A nanobody against a Prevotella leucine-rich repeat protein

Our target is a leucine-rich repeat protein from Prevotella, with this sequence: MFRGGSFESLKELGMFGAVELSKEAFKNTTVKESIVIPEGCTDVATGAFDNATVRTIELPSTVSFLSGTCFHEARIDNLIFHGTQPPRIFGYWEFFGAKIKHIYVPDKSVDSYRSANLSPWLEYEPLSKYHS

Our starting binder is this nanobody, numbered sequentially along its chain: QVQLVETGGGLVQAGGSLRLSCAASGNNFSRLFIGWYRQAPGKQRELVAAINPGGSTEYADSVQGRFTISRDNAKNAVYLQMNSLTPEDTAVYFCNAELFSTDIPGYRYEYWGQGTQVTVSS

The predicted pose of the binder on its target:
């Protein structure tokens, strides 16, 4: 649980053995560089990045579900979805008040993410445009 | 348990104003994520305005600048001030509230009011 912390980078998250990123795991957290969520995580739980400030968040290809307030009021420079299929979302509040400069998705998935209606104001860019 | 009751609907001339109220009963009002939705005949229900527990707001493009959502935690009430109304605003308006659990994974409570009719005549 990193709630309310300030960190340089969190690239080795071996403490996540479950399929779900814990509720409010990074709520009110500042990470100057990157959070890389490990492969195998399927669910981004309610509040996971609520009011977080992070330069780059990488979500693994296994993420299939965004819950509740997971990015509510988050400030993110780069949000990377490695999944070729957009995650499911069943509410309004997942991205409420979020400020995300760039969202990168797999190049062939850009149209799929645009059609998924994760939030009406989100714009998607091909992952090849991110310093890959 | 939260119960929501909308009031303030009615008939109004184009260009006029109307104020809707959503009274919430029960505990936890200050934690509620609250939205106003509307549904015109033959159309899908759409979000009009939303307010989070901290008072931050978002609006549909079609009402931006004309409608204002606000909340009064002391009175357990949310309001929708609707100005410069046009016939396109005619709909049943519903109050919706969501309460997200911090203790139970993935759990949320969702509550709807009964709706209140707003009719804008030309």
């Amino acid at each position: 649980m990193f709630r309310g912390g300030s960190f340089e980078s969190l690239k080795e998250l071996g403490m996540f053995g479950a399929v779900e990123l814990s509720k409010e795991a990074f709520k009110n957290t500042t990470v100057k560089e990157s959070i890389v969520i490990p492969e195998g995580c399927t669910d981004v739980a309610t509040g996971a990045f609520d009011n977080a400030t992070v330069r780059t968040i990488e979500l693994p290809s296994t993420v299939s579900f965004l819950s509740g307030t997971c990015f509510h009021e988050a400030r993110i420079d780069n949000l990377i979805f490695h999944g070729t299929q957009p995650p499911r979302i069943f509410g309004y509040w997942e991205f409420f008040g979020a400020k995300i400069k760039h969202i990168y998705v797999p190049d062939k998935s850009v149209d799929s993410y645009r059609s998924a209606n994760l939030s009406p104001w989100l714009e998607y860019e091909p992952l090849s445009k991110y310093h890959s | 348990q939260v119960q929501l009751v909308e009031t303030g609907g009615g008939l109004v001339q184009a260009g006029g104003s109307l104020r809707l109220s959503c009274a919430a009963s029960g505990n936890n009002f200050s934690r509620l994520f609250i939205g106003w939705y509307r549904q015109a005949p033959g159309k899908q229900r759409e979000l009009v305005a939303a307010i989070n527990p901290g008072g931050s707001t978002e609006y549909a493009d079609s009402v931006q600048g004309r409608f204002t959502i606000s909340r009064d935690n002391a009175k357990n009430a949310v309001y929708l001030q609707m100005n410069s109304l046009t016939p396109e605003d005619t709909a049943v308006y519903f109050c919706n509230a969501e309460l997200f659990s911090t203790d139970i994974p993935g759990y949320r409570y969702e509550y709807w009011g009964q709706g209140t009719q707003v009719t804008v005549s030309s």

Every structure and binding outcome here is a computed prediction, and none has been measured in an experiment.

We begin in the binder's CDR2 loop, where changing Ser56 to Asn leaves us with a weaker predicted binder. The serine only brushes the target's Glu73 and Phe96. Asparagine is also polar but takes up more room, so space may be limited here. That is a guess, because the mutant has no reliably modelled position on the target. The starting design remains our baseline, the best design so far.

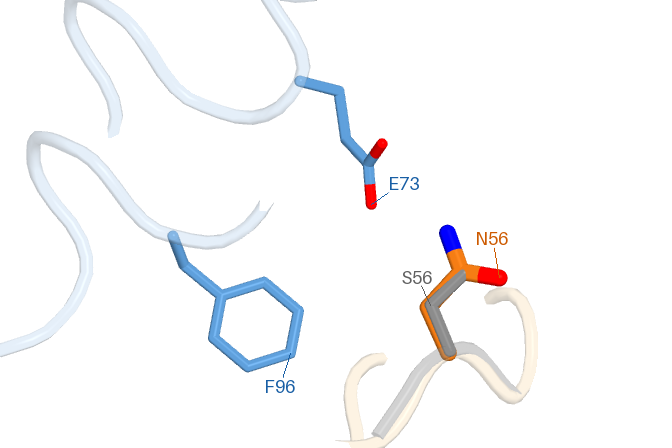
Ser56 to Asn, with the old side chain in gray, the new one in orange, and the target's Glu73 and Phe96 in blue. Only one of the repeated predictions is pictured each time, with dashes for its possible hydrogen bonds; the text goes by what most predictions agree on, which may be fewer bonds.

In CDR1, the mutant with Phe33 to Ile is predicted to bind far less tightly than the baseline. The phenylalanine rests against the target's Thr69, His72 and Trp93, while the isoleucine mutant yields no trustworthy complex. Both side chains are hydrophobic, but isoleucine is shorter and branched. A patch containing histidine and tryptophan rings plausibly prefers a flat ring as its partner.

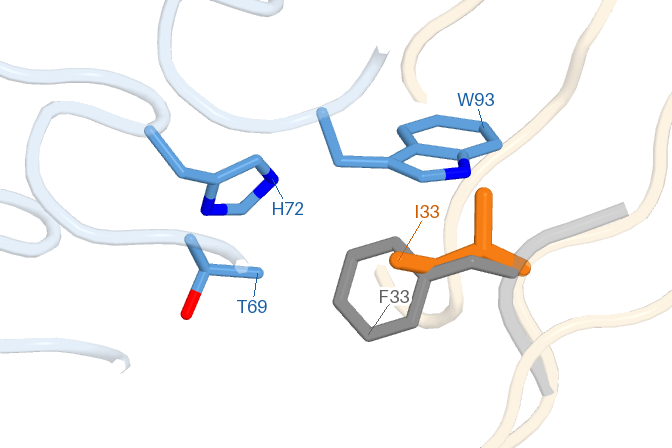
Phe33 to Ile, beside the target's Thr69, His72 and Trp93.

Now take Asp103 to Ser, in CDR3. This mutant underperforms the baseline in the prediction. The aspartate makes only marginal contact with the target's Lys23, and where the serine mutant sits is uncertain. Opposite charges attract even without close contact, so removing a negative charge near that lysine may explain the loss. We keep the aspartate.

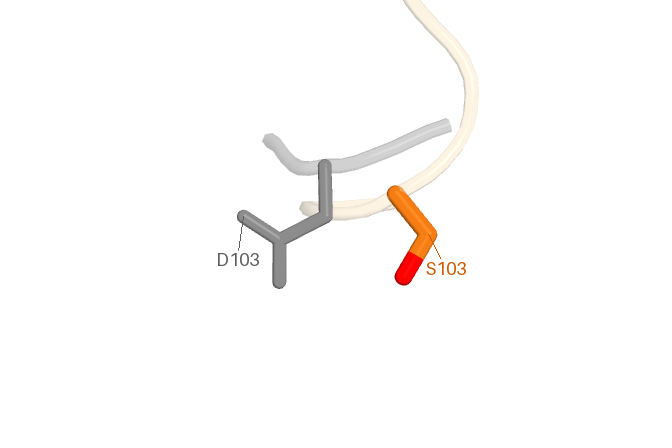
Asp103 to Ser, with no target residue near enough to be drawn.

Changing Asn52 to Ile, in CDR2, gives a much weaker predicted binder. The asparagine hydrogen-bonds to the target's His72 and Glu73 and lies against its Phe96. We have no dependable structure for the mutant, but the chemistry suggests a reason. Isoleucine's side chain cannot form hydrogen bonds, so it would present a greasy surface to polar groups that previously had a partner.

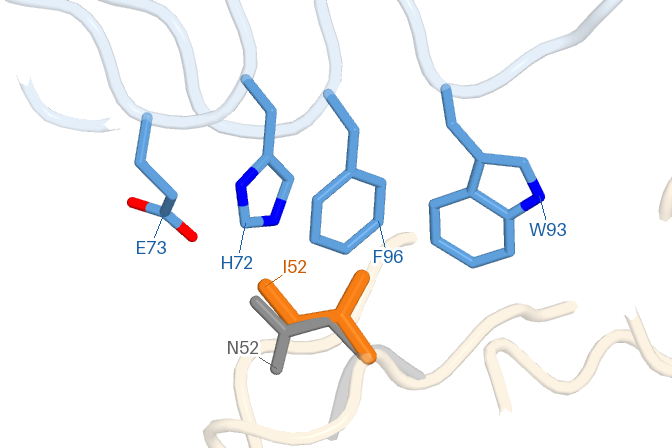
Asn52 to Ile, among the target's His72, Glu73, Trp93 and Phe96.

Next door, Ile51 to Val gives a complex predicted to be less tight than the baseline. The isoleucine hardly reaches the target's Trp93, and the mutant's contacts cannot be assigned with confidence. The contacts do not explain why losing a single carbon should matter, though this side chain may help support CDR2 from within the nanobody.

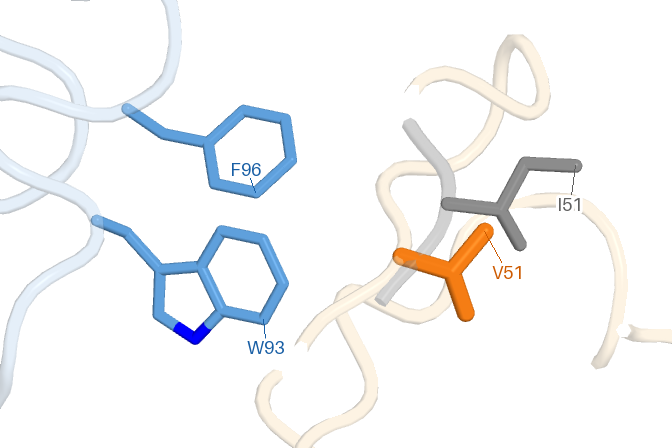
Ile51 to Val, with the target's Trp93 and Phe96.

With Ser56 to Trp, the binder is computed to fall far short of the baseline. A small side chain that skims the target's Glu73 and Phe96 becomes the largest one available, and no convincing bound arrangement emerges. Asparagine costs something here and tryptophan costs more, which fits the idea of limited room.

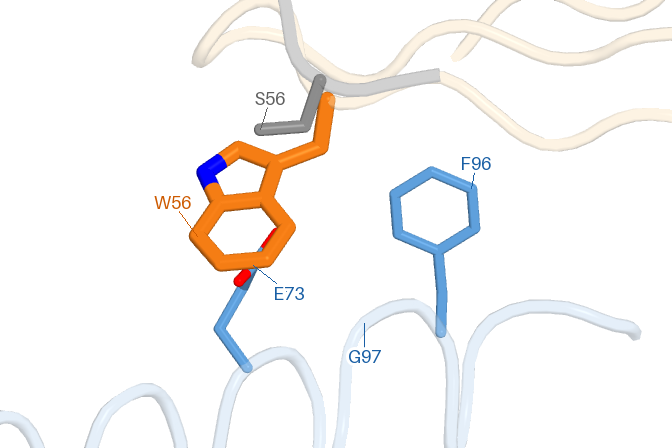
Ser56 to Trp, near the target's Glu73, Phe96 and Gly97.

Changing Phe33 to Leu leaves the nanobody a weaker binder in the prediction. We again remove the ring that lies against the target's Thr69, His72 and Trp93, and the mutant cannot be placed reliably. The penalty is smaller than with isoleucine, perhaps because leucine branches at the same carbon as phenylalanine and imitates its shape more closely. Our baseline is still the starting design.

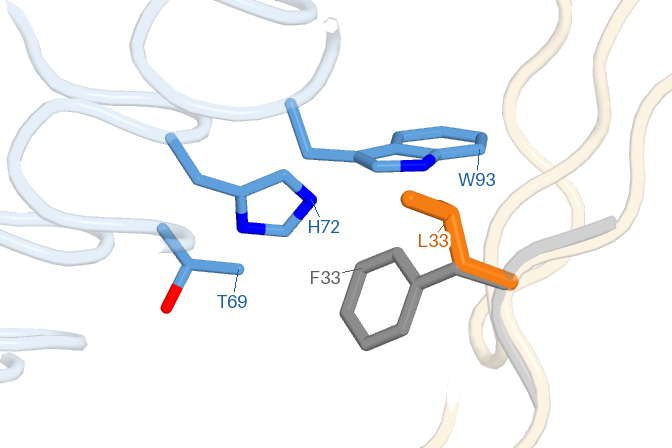
Phe33 to Leu, beside the target's Thr69, His72 and Trp93.

In CDR3, the mutant with Ser101 to Asp is predicted to bind more tightly than the baseline. Serine and aspartate alike only graze the target's Lys23, although over in CDR2 the binder's Ser56 now settles against the target's Phe96. The added negative charge may attract the lysine from a distance, but the local contacts offer no clear explanation. We carry Asp101 forward in a new baseline.

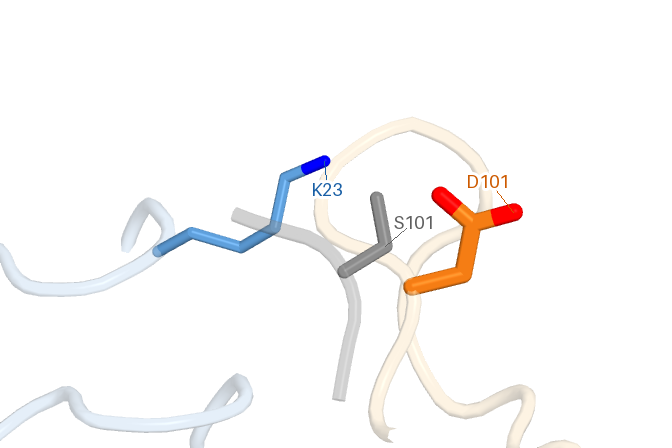
Ser101 to Asp, near the target's Lys23.

Consider Glu58 to Thr, in CDR2. The mutant is predicted to underperform the baseline by a wide margin. The glutamate hydrogen-bonds to the target's Tyr92 and to the backbone of its Gly97, while leaning on its Phe96. The mutant's binding geometry is unresolved, but threonine is short and uncharged, and probably cannot span those partners.

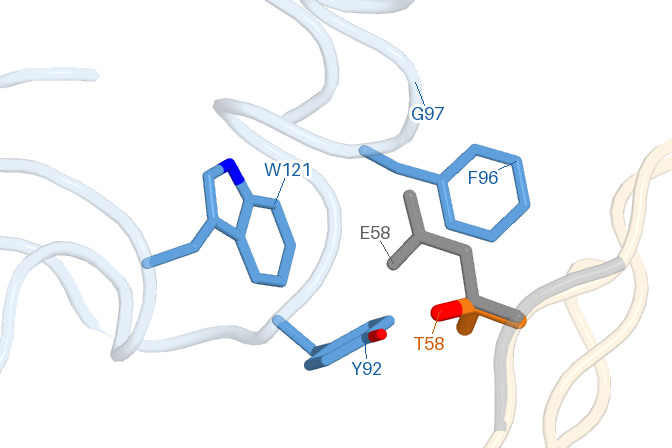
Glu58 to Thr, with the target's Tyr92, Phe96, Gly97 and Trp121.

At the same position, Glu58 to Trp makes for a far weaker predicted binder. The target's Tyr92 and Phe96 might seem good company for an aromatic ring, yet no credible complex results. Tryptophan has ample reach but lacks the carboxylate oxygens that accept hydrogen bonds, which suggests that bulk cannot replace the links to the target's Tyr92 and Gly97. Glutamate stays.

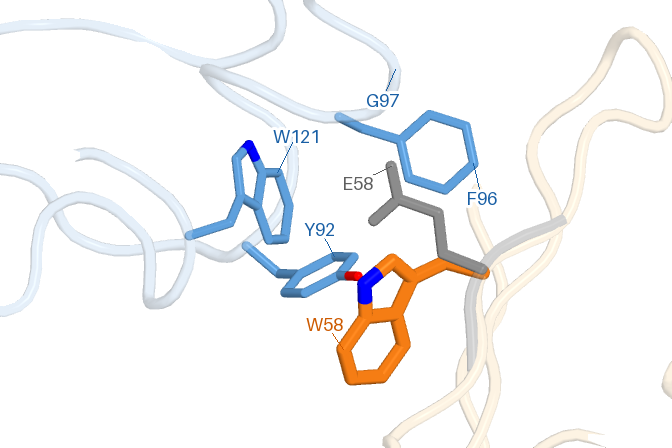
Glu58 to Trp, with the target's Tyr92, Phe96, Gly97 and Trp121.

Back in CDR1, the mutant with Ile34 to Met is expected to bind about as tightly as the baseline. Either residue has only a glancing contact with the target's Trp93, so this exchange of hydrophobic side chains seems to matter little to the interface. We retain isoleucine.

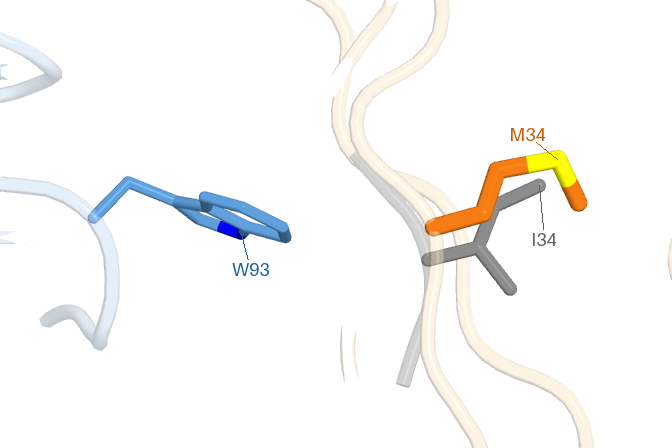
Ile34 to Met, near the target's Trp93.

With Phe33 to Tyr, the binder outperforms the baseline in the prediction. Tyrosine keeps the six-membered ring and lies against the same target residues, Thr69, His72 and Trp93. Its hydroxyl may suit this partly polar patch, but no new hydrogen bond appears, so the contacts leave the gain unexplained. Tyr33 joins Asp101 in the baseline.

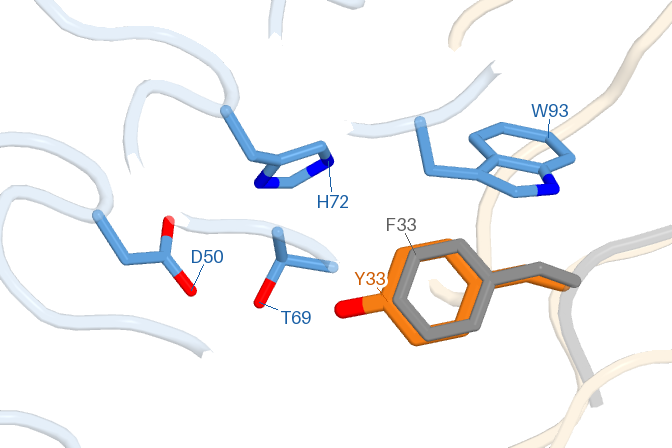
Phe33 to Tyr, among the target's Asp50, Thr69, His72 and Trp93.

Changing Gly106 to Arg, in CDR3, gives us a stronger predicted binder. Glycine has no side chain and makes no lasting contact with the target. Arginine reaches out to form a salt bridge with the target's Asp43 and lies against its Phe65. It also comes close to the target's Arg88, a like charge, but the new attractions apparently outweigh that repulsion. We add Arg106 to the baseline.

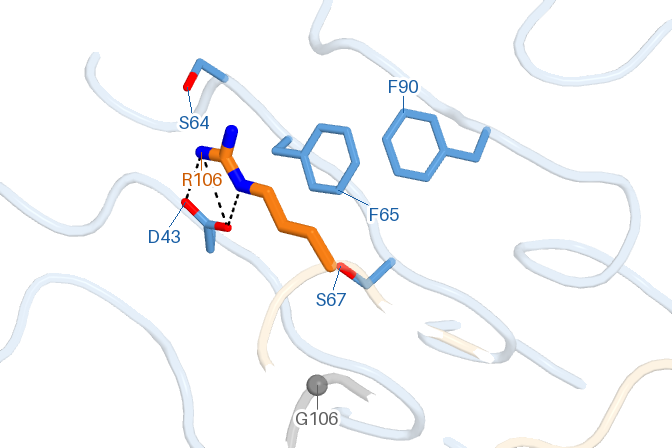
Gly106 to Arg, with the target's Asp43, Ser64, Phe65, Ser67 and Phe90.

The complex with the Glu58 to Leu mutant is modelled as much less tight than the baseline. Leucine still touches the target's Phe96 and picks up its Trp121. However, the hydrogen bonds to the target's Tyr92 and Gly97 backbone disappear, and neither this position nor the binder's Ala50 rests against Tyr92 any longer. Threonine, tryptophan and leucine differ widely in shape and all fare badly, which points to glutamate's carboxylate, at the end of a long enough arm, as the important feature.

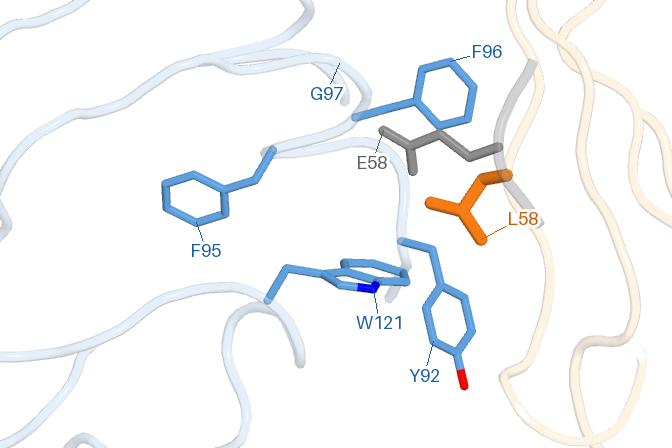
Glu58 to Leu, among the target's Tyr92, Phe95, Phe96, Gly97 and Trp121.

Now take Ile51 to Phe. In the prediction, this mutant trails far behind the baseline. The isoleucine has just a faint contact with the target's Trp93, and the mutant has no well-defined placement, so direct contacts tell us little. Since both the smaller valine and the larger phenylalanine lose ground, we might infer that a close fit within the nanobody holds neighboring Asn52 in position.

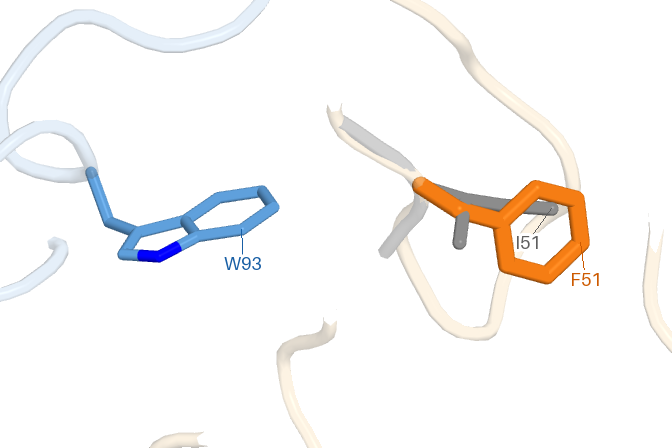
Ile51 to Phe, near the target's Trp93.

Changing Tyr33 to Trp leaves a much weaker predicted binder. Tryptophan still meets the target's Thr69, His72 and Trp93, and the binder's Phe100 even gains contact with the target's Phe90. But the binder's Asn52 loses its hydrogen bond to the target's Glu73. The target's Lys23 also loses interactions it has in the current baseline: a hydrogen bond to the backbone of the binder's Thr102 and a salt bridge to the binder's Asp103. The larger ring probably shifts the nanobody enough to disturb polar contacts in CDR2 and CDR3. We keep tyrosine.

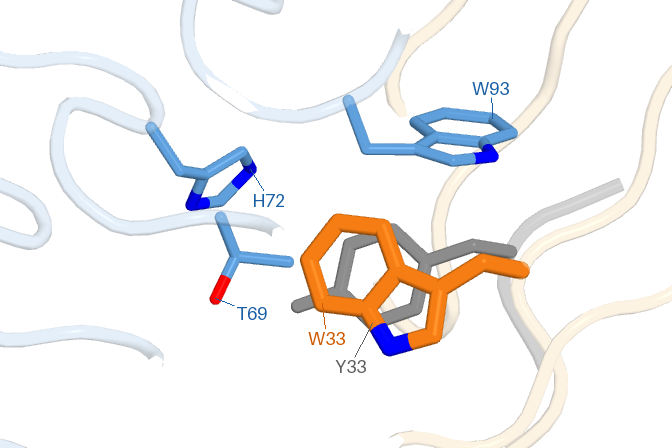
Tyr33 to Trp, beside the target's Thr69, His72 and Trp93.

The best design overall therefore combines Phe33 to Tyr, Ser101 to Asp and Gly106 to Arg. It is predicted to bind far better than the starting nanobody, and its interface is modelled with confidence.

Here is its sequence: QVQLVETGGGLVQAGGSLRLSCAASGNNFSRLYIGWYRQAPGKQRELVAAINPGGSTEYADSVQGRFTISRDNAKNAVYLQMNSLTPEDTAVYFCNAELFDTDIPRYRYEYWGQGTQVTVSS

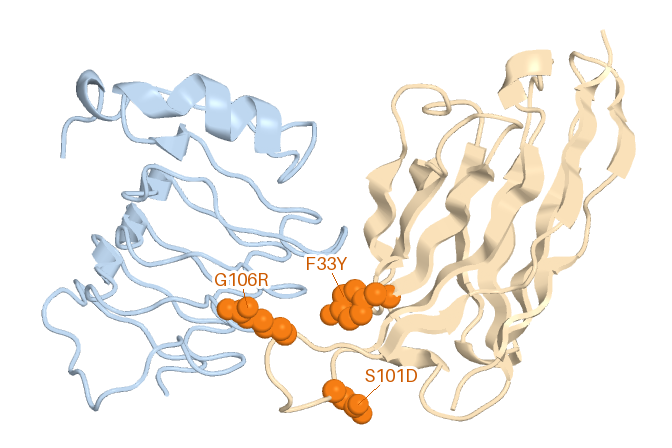
The whole final complex, with the target in pale blue, the binder in pale orange, and the changed side chains Tyr33, Asp101 and Arg106 as orange spheres.

So what does this target want from a binder? The predictions favor close packing around its aromatic residues. The binder's Tyr33, Ala50, Glu98 and Phe100 gather around the target's Trp93, while the binder's Leu47, Ala50 and Glu58 cover the target's Tyr92. Position 33 does best with a single aromatic ring, with tyrosine ahead of phenylalanine.

In CDR2, they favor polar side chains of a particular length: Asn52 for the target's His72 and Glu73, a small Ser56 that also hydrogen-bonds to that glutamate in the final model, and Glu58 for the target's Tyr92 and Gly97 backbone. In CDR3, they favor complementary charge, with aspartates at 101 and 103 near the target's Lys23 and arginine at 106 reaching its Asp43.

The changes to avoid, by these predictions, are aliphatic or oversized side chains at binder position 33, extra bulk at 56, a smaller or larger substitute for Ile51, and loss of the charge at 103. Be especially wary of trading the hydrogen bonds of Asn52 or Glu58 for hydrophobic surface, however aromatic the neighboring target looks.